A protein surface rich in charged and polar groups poses a chemical problem: water already suits it well. A binder has to replace each hydrogen bond it displaces, place its charges beside suitable partners, and find some nonpolar surface to bury. Here a nanobody faces that problem on a winged helix-turn-helix transcriptional regulator from Bacillota.

Target sequence: MNLTDIFKMLTDDTRIRLLNILSENQLCVCEVQAVLDISQTNASKHLNKLKAAGLITDEKKSQWSYYYLNDSFWEKNQYLYQYLKEQWHTEDRYINDQKNLKEYISKNIDCTFILK

Starting nanobody: DVQLVESGGGLVQPGGSLRLSCAASGRTLSRHSFGWFRQAPGKAREFVVAINWDGGTSDAVSLEGRFTISRDNAKNTVYLQINSLRPEDTAVYYCASTRRTTLRLSSSESTFFYWGQGTLVTVSS

Folding the sequences together gives this model.
Amino acid sequence: MNLTDIFKMLTDDTRIRLLNILSENQLCVCEVQAVLDISQTNASKHLNKLKAAGLITDEKKSQWSYYYLNDSFWEKNQYLYQYLKEQWHTEDRYINDQKNLKEYISKNIDCTFILK
Amino acid sequence: DVQLVESGGGLVQPGGSLRLSCAASGRTLSRHSFGWFRQAPGKAREFVVAINWDGGTSDAVSLEGRFTISRDNAKNTVYLQINSLRPEDTAVYYCASTRRTTLRLSSSESTFFYWGQGTLVTVSS
């Protein structure tokens, strides 16, 4: 993937928010929806774009796909990752997303309970 | 693809101590949290203790702090130190891992994606 394709992925606010909450956690689409307060259609659209571009990957467990950062991509792009981490820790939008993620995880809920 | 292999189980006397190991291989495991579960004969598998990727730990309150988890990321190995062993600690002990950074007391088995085959600990007089 060339430099321009990387930047195209990063021009969307929802995709930056997705990368933030996936940076240290694997999440299914329903968990993403709950944490970011976005529709399932919106979450799936952007998760699929990030996956097709190679910034994230997924793994199936039972009937659910769980998404997480593609380690090989971010190891090759370490300075980009560190820059994003600095922004995620500085801007209120991303700080609030991380707060909501921690609150969600503390509830001990998974995709099985969300999608009943 | 993550693989977990437990070792260190065996026969021990009450009041003794035992250290279990969990060798992990596969993806970069420094971003994984690990847990130990146990299953006594005829009972449901239960949470024992967990450690997140930054070193924070949580344990089952009923185990009174007798179980201590630690990790060595350079060796991709997780340890369970069991002290003051009691006959009710007899069980198969399982290592498990997940790519989540915050672990909760009584974490569900469904949170953990990768499981070892288990190692048997028998406590008898």
């Amino acid at each position: 993937m060339n430099l321009t394709d990387i930047f195209k992925m990063l021009t969307d606010d929802t995709r930056i928010r997705l990368l933030n909450i996936l940076s240290e956690n694997q999440l299914c689409v329903c968990e993403v929806q709950a944490v970011l307060d976005i529709s399932q259609t919106n979450a799936s659209k952007h998760l699929n774009k990030l996956k097709a571009a190679g910034l994230i990957t997924d793994e199936k467990k039972s009937q659910w796909s769980y998404y997480y950062l593609n380690d090989s991509f971010w190891e090759k792009n370490q300075y980009l990752y560190q820059y994003l981490k600095e922004q995620w820790h500085t801007e209120d939008r991303y700080i609030n997303d991380q707060k909501n993620l921690k609150e969600y995880i503390s509830k001990n809920i998974d995709c099985t309970f969300i999608l009943k | 693809d993550v693989q977990l292999v437990e070792s260190g189980g065996g026969l021990v006397q009450p009041g003794g101590s035992l250290r279990l190991s969990c060798a992990a291989s596969g993806r970069t495991l420094s971003r994984h949290s690990f847990g130990w579960f146990r299953q006594a004969p005829g009972k449901a598998r239960e949470f024992v203790v967990a450690i997140n990727w930054d070193g924070g730990t949580s344990d089952a309150v009923s185990l009174e702090g007798r179980f201590t988890i630690s990790r060595d990321n350079a060796k991709n190995t997780v340890y369970l130190q069991i002290n003051s062993l009691r006959p009710e600690d007899t069980a198969v002990y399982y290592c498990a891992s997940t790519r989540r950074t915050t672990l909760r007391l009584s974490s569900s088995e469904s949170t953990f994606f990768y499981w070892g085959q288990g190692t048997l600990v028998t406590v008898s007089s």

All the structures and binding effects described here are inferred by computation, and none has been observed in an experiment. Residues are numbered sequentially along each chain, without an antibody numbering scheme, and every swap is on the binder. Each mutant is built from the running best and compared with it. At first that is the starting nanobody, which the modelling cannot place reliably on the target.

## Mutant 1: T28P+R100K

With T28P+R100K, predicted binding comes out weaker than for the running best. Proline restricts the backbone of CDR1, while lysine keeps the positive charge in CDR3 but offers fewer hydrogen-bond donors than arginine. Neither design has a trustworthy pose, so contacts cannot explain the drop. Both swaps are discarded.

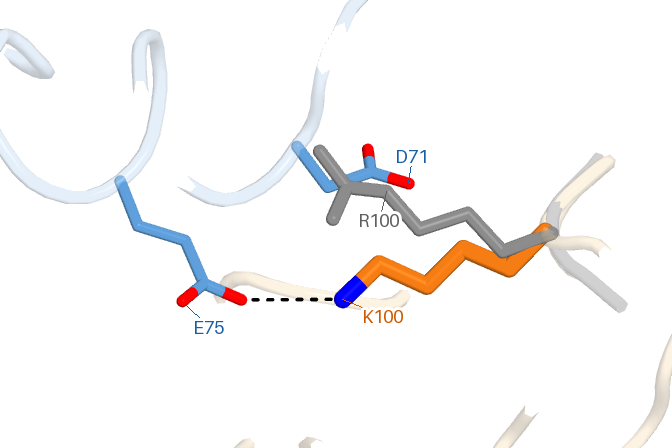
R100K near target D71 and E75, with the old binder laid onto the new pose; in close-ups the old side chain is gray, the new one orange and the target's residues blue. The close-ups each come from a single predicted structure, whose polar contacts are dashed; the text follows the consensus of the predictions, so the two can differ.

## Mutant 2: R31T+T101E+S106R

R31T+T101E+S106R leaves predicted affinity diminished. The swaps remove a positive charge from CDR1 and add charges of both signs to CDR3. The binding position remains uncertain and no single swap can be blamed, so the starting design stays.

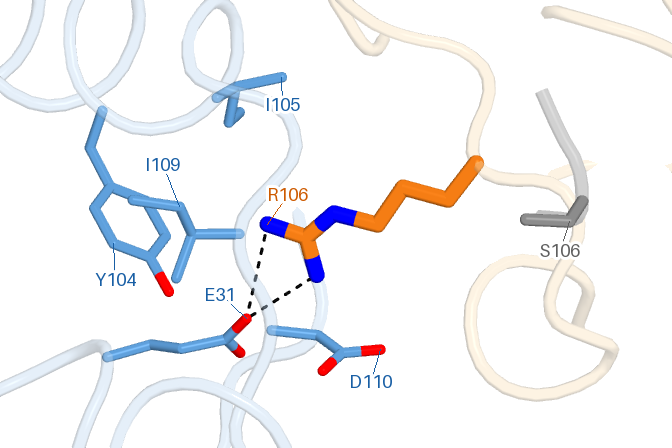
S106R with target E31, Y104, I105, I109 and D110, the old binder laid onto the new pose.

## Mutant 3: D54S+T101Q+T102G

The binder carrying D54S+T101Q+T102G shows increased predicted affinity, and it becomes the running best. A defined pose now appears. In CDR3, Q101 lies against target E24, pairs backbone to backbone with it, and makes a backbone hydrogen bond to target N25. Binder G102 only grazes target N25 and I105, while S54 in CDR2 finds no consistent partner.

Losing an aspartate may ease the approach to an acidic patch, or the new CDR3 residues may let the loop settle. Because the swaps arrive together, their shares cannot be separated.

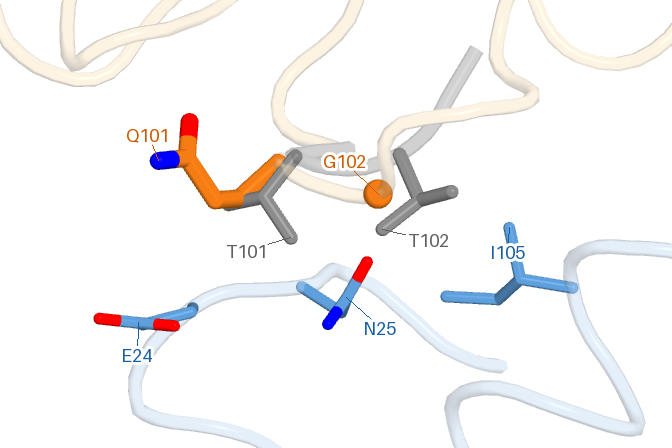
T101Q+T102G with target E24, N25 and I105.

## Mutant 4: T28V

T28V makes no appreciable difference to predicted binding. The CDR1 threonine touches target D71 and hydrogen-bonds to it. Valine has a similar shape but no hydroxyl, and it loses steady contact, while binder R100 picks up packing with target I105. The lost bond is apparently either minor or compensated. Threonine stays.

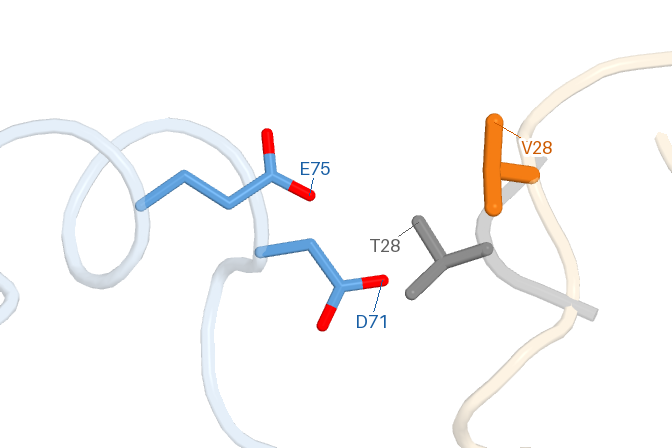
T28V with target D71 and E75.

## Mutant 5: L105Y

When L105Y is applied, predicted binding persists essentially unchanged. Leucine and tyrosine at this CDR3 position both merely brush target N108, so the ring and hydroxyl seem to have little to engage. The running best keeps leucine.

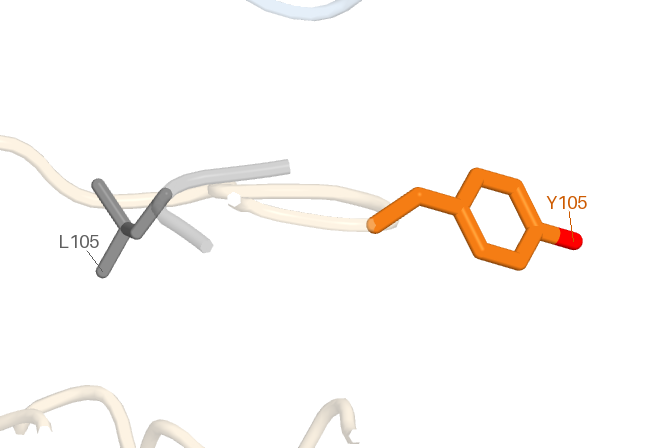
L105Y, with the old binder laid onto the new pose and no target residue close enough to draw.

## Mutant 6: S110Q+F113L

For S110Q+F113L, the predicted outcome is a gain of affinity, and both CDR3 swaps carry forward. Binder S110 hydrogen-bonds to target D110, whereas the longer glutamine rests against it. Binder L113 meets the same target residues as the phenylalanine did: Q26, E59, K61 and Y66.

The new contacts appear elsewhere in the loop. Binder R99 pairs its backbone with that of target Q26, binder T111 gains a backbone hydrogen bond to Q26, and binder R100 settles against target N25. The two swaps may together let CDR3 sit more snugly.

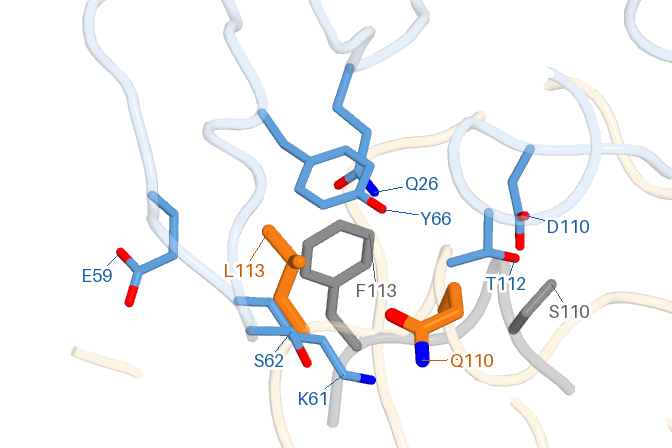
S110Q+F113L with target Q26, E59, K61, S62, Y66, D110 and T112.

## Mutant 7: R99F

With R99F, predicted binding comes out far weaker. This CDR3 arginine makes backbone hydrogen bonds with target Q26, lies against target Y68 and forms a salt bridge with target D71. With phenylalanine, the binder no longer has a reliable pose. A ring can supply packing but cannot pair with a carboxylate, which suggests that arginine's charge and flexible reach help anchor the loop. R99 stays.

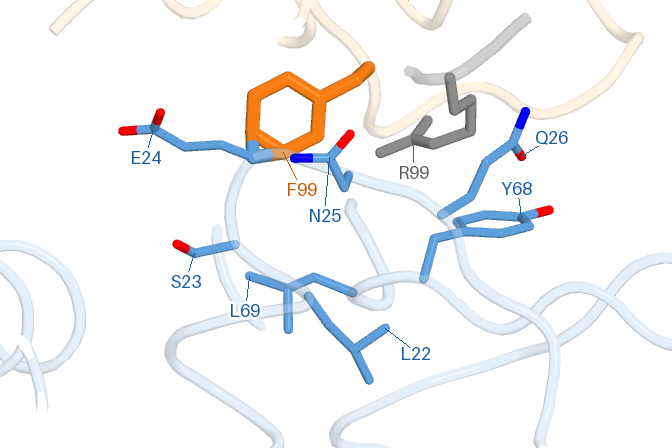
R99F with target residues L22 through Q26, Y68 and L69.

## Mutant 8: R104Q+S108R

R104Q+S108R improves predicted affinity over the running best, and both swaps are kept. Binder R104 lies along target S106, K107 and N108, while its replacement only skims target I105. Binder S108 hydrogen-bonds to target N108 and D110. Arginine there instead stretches across target N108, I109 and D110, forming a salt bridge with the aspartate.

In effect, a positive charge moves within CDR3, from beside a target lysine to beside an acid. That is a plausible source of the gain, though neither swap is tested alone.

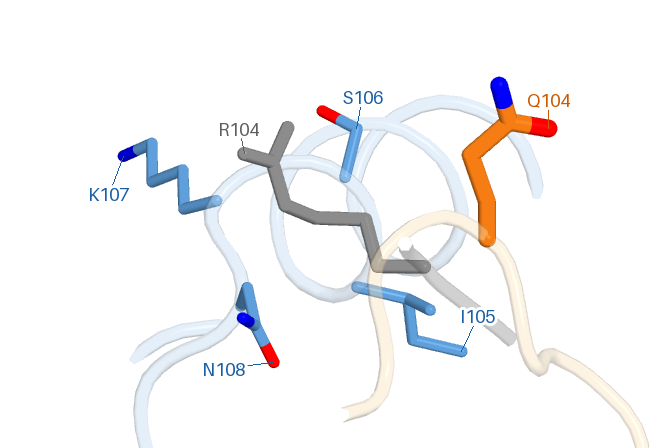
R104Q with target I105, S106, K107 and N108.

## Mutant 9: G102T

G102T, which restores the starting residue, increases predicted affinity and is adopted. Glycine offers just a backbone hydrogen bond to target N25. Threonine keeps it, adds further hydrogen bonding to N25 and nestles against target I105, while binder R100 gains contact with target Q26.

A side chain with both a hydroxyl and a methyl seems well matched to a spot between an amide and a hydrocarbon. A swap inherited from a successful group, like this glycine, can be worth revisiting.

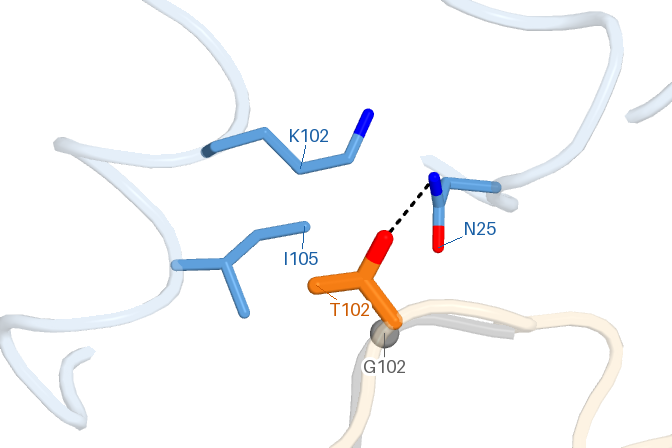
G102T with target N25, K102 and I105.

## Mutant 10: T111H

T111H makes predicted binding neither stronger nor weaker. Histidine preserves the backbone hydrogen bond from this CDR3 position to target Q26, adds a bond to the backbone of target I109 and touches target D110. Meanwhile, binder R108 loses its salt bridge with that aspartate. The gains and loss may cancel, and threonine stays.

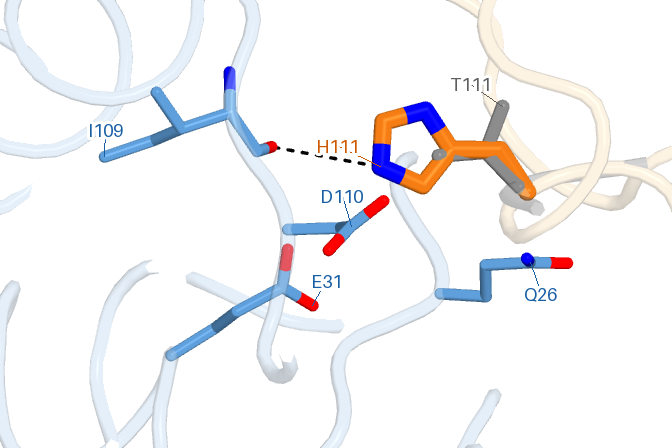
T111H with target Q26, E31, I109 and D110.

## Mutant 11: R99S+L113I

When R99S+L113I is applied, predicted binding weakens sharply, and the pair is dropped. The pose becomes uncertain. Serine is too short and lacks the charge to reproduce arginine's contacts with target Y68 and D71. Isoleucine branches closer to the backbone than leucine and might fit differently among target Q26, E59, K61 and Y66. Given R99F, losing the arginine could be explanation enough, so L113I cannot be judged.

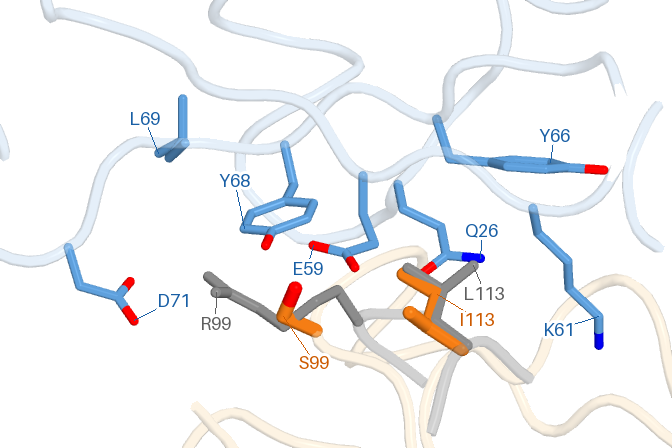
R99S+L113I laid onto the earlier design's pose, with target Q26, E59, K61, Y66, Y68, L69 and D71.

## Mutant 12: Y114W

For Y114W, the prediction is a gain of affinity, giving a new running best. This CDR3 tyrosine touches target E59 and hydrogen-bonds to both E59 and Y68. Tryptophan gives up those bonds and lies against both residues. Covering this patch of the target's strands with a broader ring appears to be worth more than the hydroxyl's bonds, which water can probably replace.

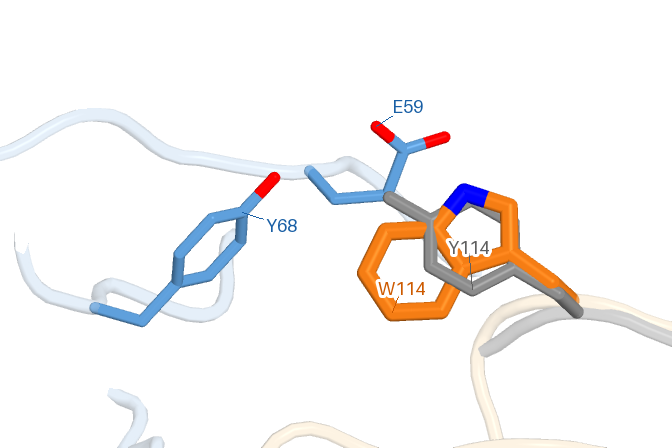
Y114W with target E59 and Y68.

## Mutant 13: R99N+Q110E

With R99N+Q110E, predicted binding comes out much weaker, and neither swap is kept. The model again cannot settle on a pose. Asparagine is polar, but it is short and cannot form the salt bridge to target D71. In the running best, binder Q110 touches target K61, D110 and T112 and hydrogen-bonds to target Y66. Glutamate there might attract the lysine but repel the aspartate, and its effect cannot be disentangled from the arginine's loss.

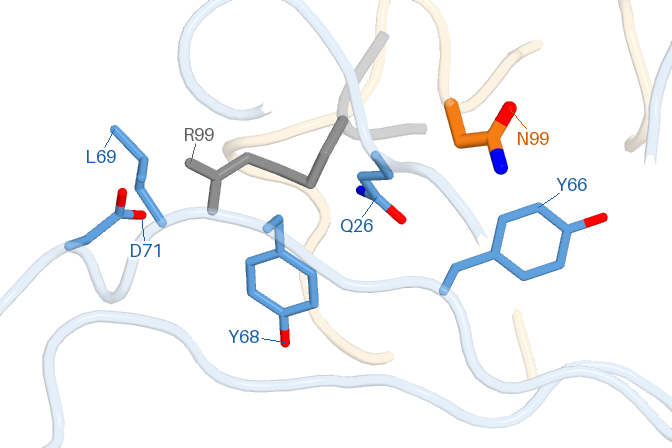
R99N with target Q26, Y66, Y68, L69 and D71.

## Mutant 14: Q104S

Under Q104S, predicted affinity is retained. In the running best, binder Q104 contacts target I105 and N108 and hydrogen-bonds to the I105 backbone. The shorter serine makes only glancing contact with target I105 and S106, so glutamine's interactions seem to contribute little. With nothing gained, glutamine stays.

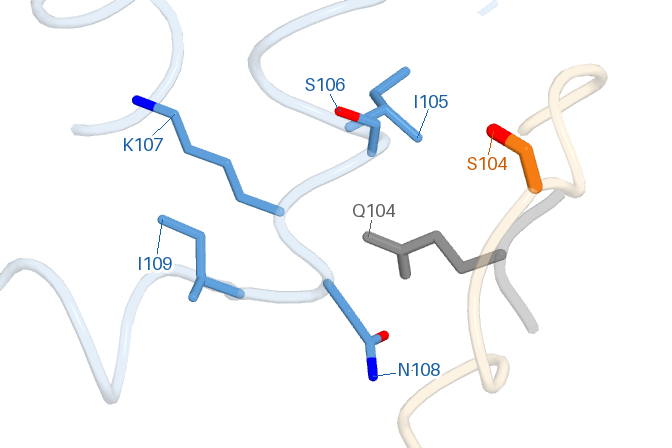
Q104S with target residues I105 through I109.

## Mutant 15: Q104S+S106G

Q104S+S106G roughly matches the running best in predicted affinity. This time binder S104 rests against target I105 and N108 and hydrogen-bonds to N108. Binder position 106 keeps its backbone hydrogen bond to target N108 as either serine or glycine, which may be why its side chain is dispensable. The running best is unchanged.

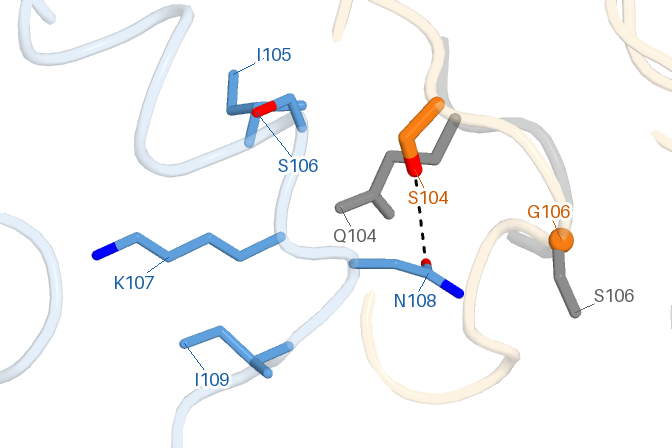
Q104S+S106G with target residues I105 through I109.

## Mutant 16: R99Y+Q101L+R108Q

R99Y+Q101L+R108Q makes predicted binding far weaker, and all three swaps are discarded. No dependable pose remains. Tyrosine cannot supply the salt bridge to target D71, leucine puts a hydrocarbon beside target E24 and N25, and glutamine removes a positive charge near target D110. Any of these could contribute, but the result fits the pattern of every other mutant lacking R99.

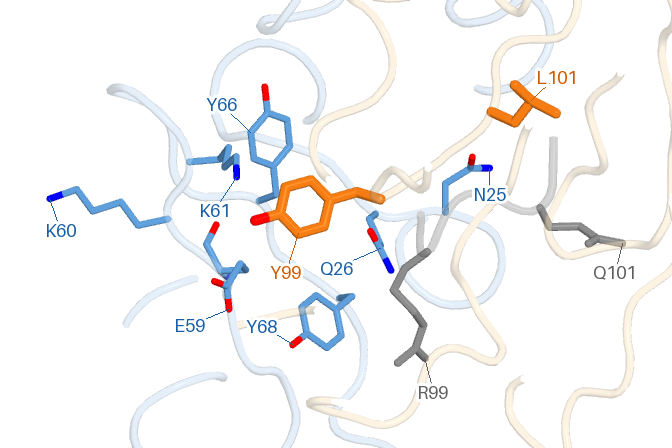
R99Y+Q101L with target N25, Q26, E59, K60, K61, Y66 and Y68.

## The resulting design

The best design overall is mutant 12, which differs from the start by D54S+T101Q+R104Q+S108R+S110Q+F113L+Y114W. Its interface is modelled with confidence, and its predicted binding is far better than that of the starting nanobody.

Final nanobody: DVQLVESGGGLVQPGGSLRLSCAASGRTLSRHSFGWFRQAPGKAREFVVAINWSGGTSDAVSLEGRFTISRDNAKNTVYLQINSLRPEDTAVYYCASTRRQTLQLSSREQTFLWWGQGTLVTVSS

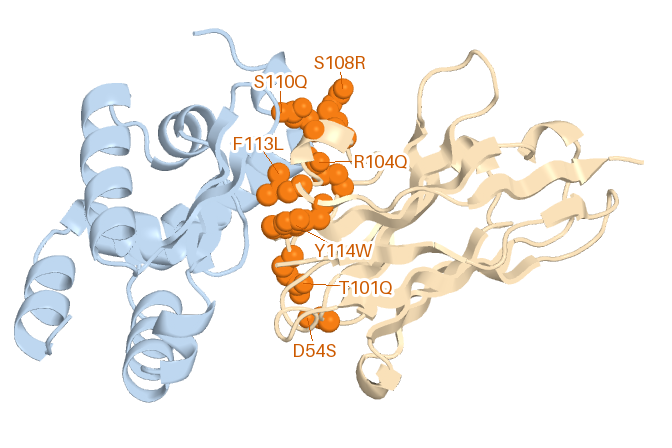
The whole final complex, with the target in pale blue, the binder in pale orange and the side chains that differ from the start as orange spheres.

## What this target wants

The predictions favor an interface carried by CDR3, with binder residues 99 to 102 hydrogen-bonded along the target's E24 to Q26 loop, largely through backbone atoms. The clearest preference is for arginine at binder position 99, reaching past target Y68 to D71. Binder R100 forms a salt bridge with target E31, and position 102 prefers threonine to glycine between target N25 and I105. Outside CDR3, binder R31 hydrogen-bonds to target Y81 and binder W53 touches target E24.

Against the target's strands, the models favor a broad aromatic at binder position 114 and accommodate leucine at 113. Glutamines at binder positions 101 and 110, and arginine at 108 near target D110, also belong to improved designs, although each arrives with other swaps. Binder positions 28, 104, 105, 106 and 111 tolerate the replacements tried.

The main thing to avoid is replacing R99, since every mutant that does so, whether with an aromatic or a small polar residue, loses both its pose and much of its predicted affinity.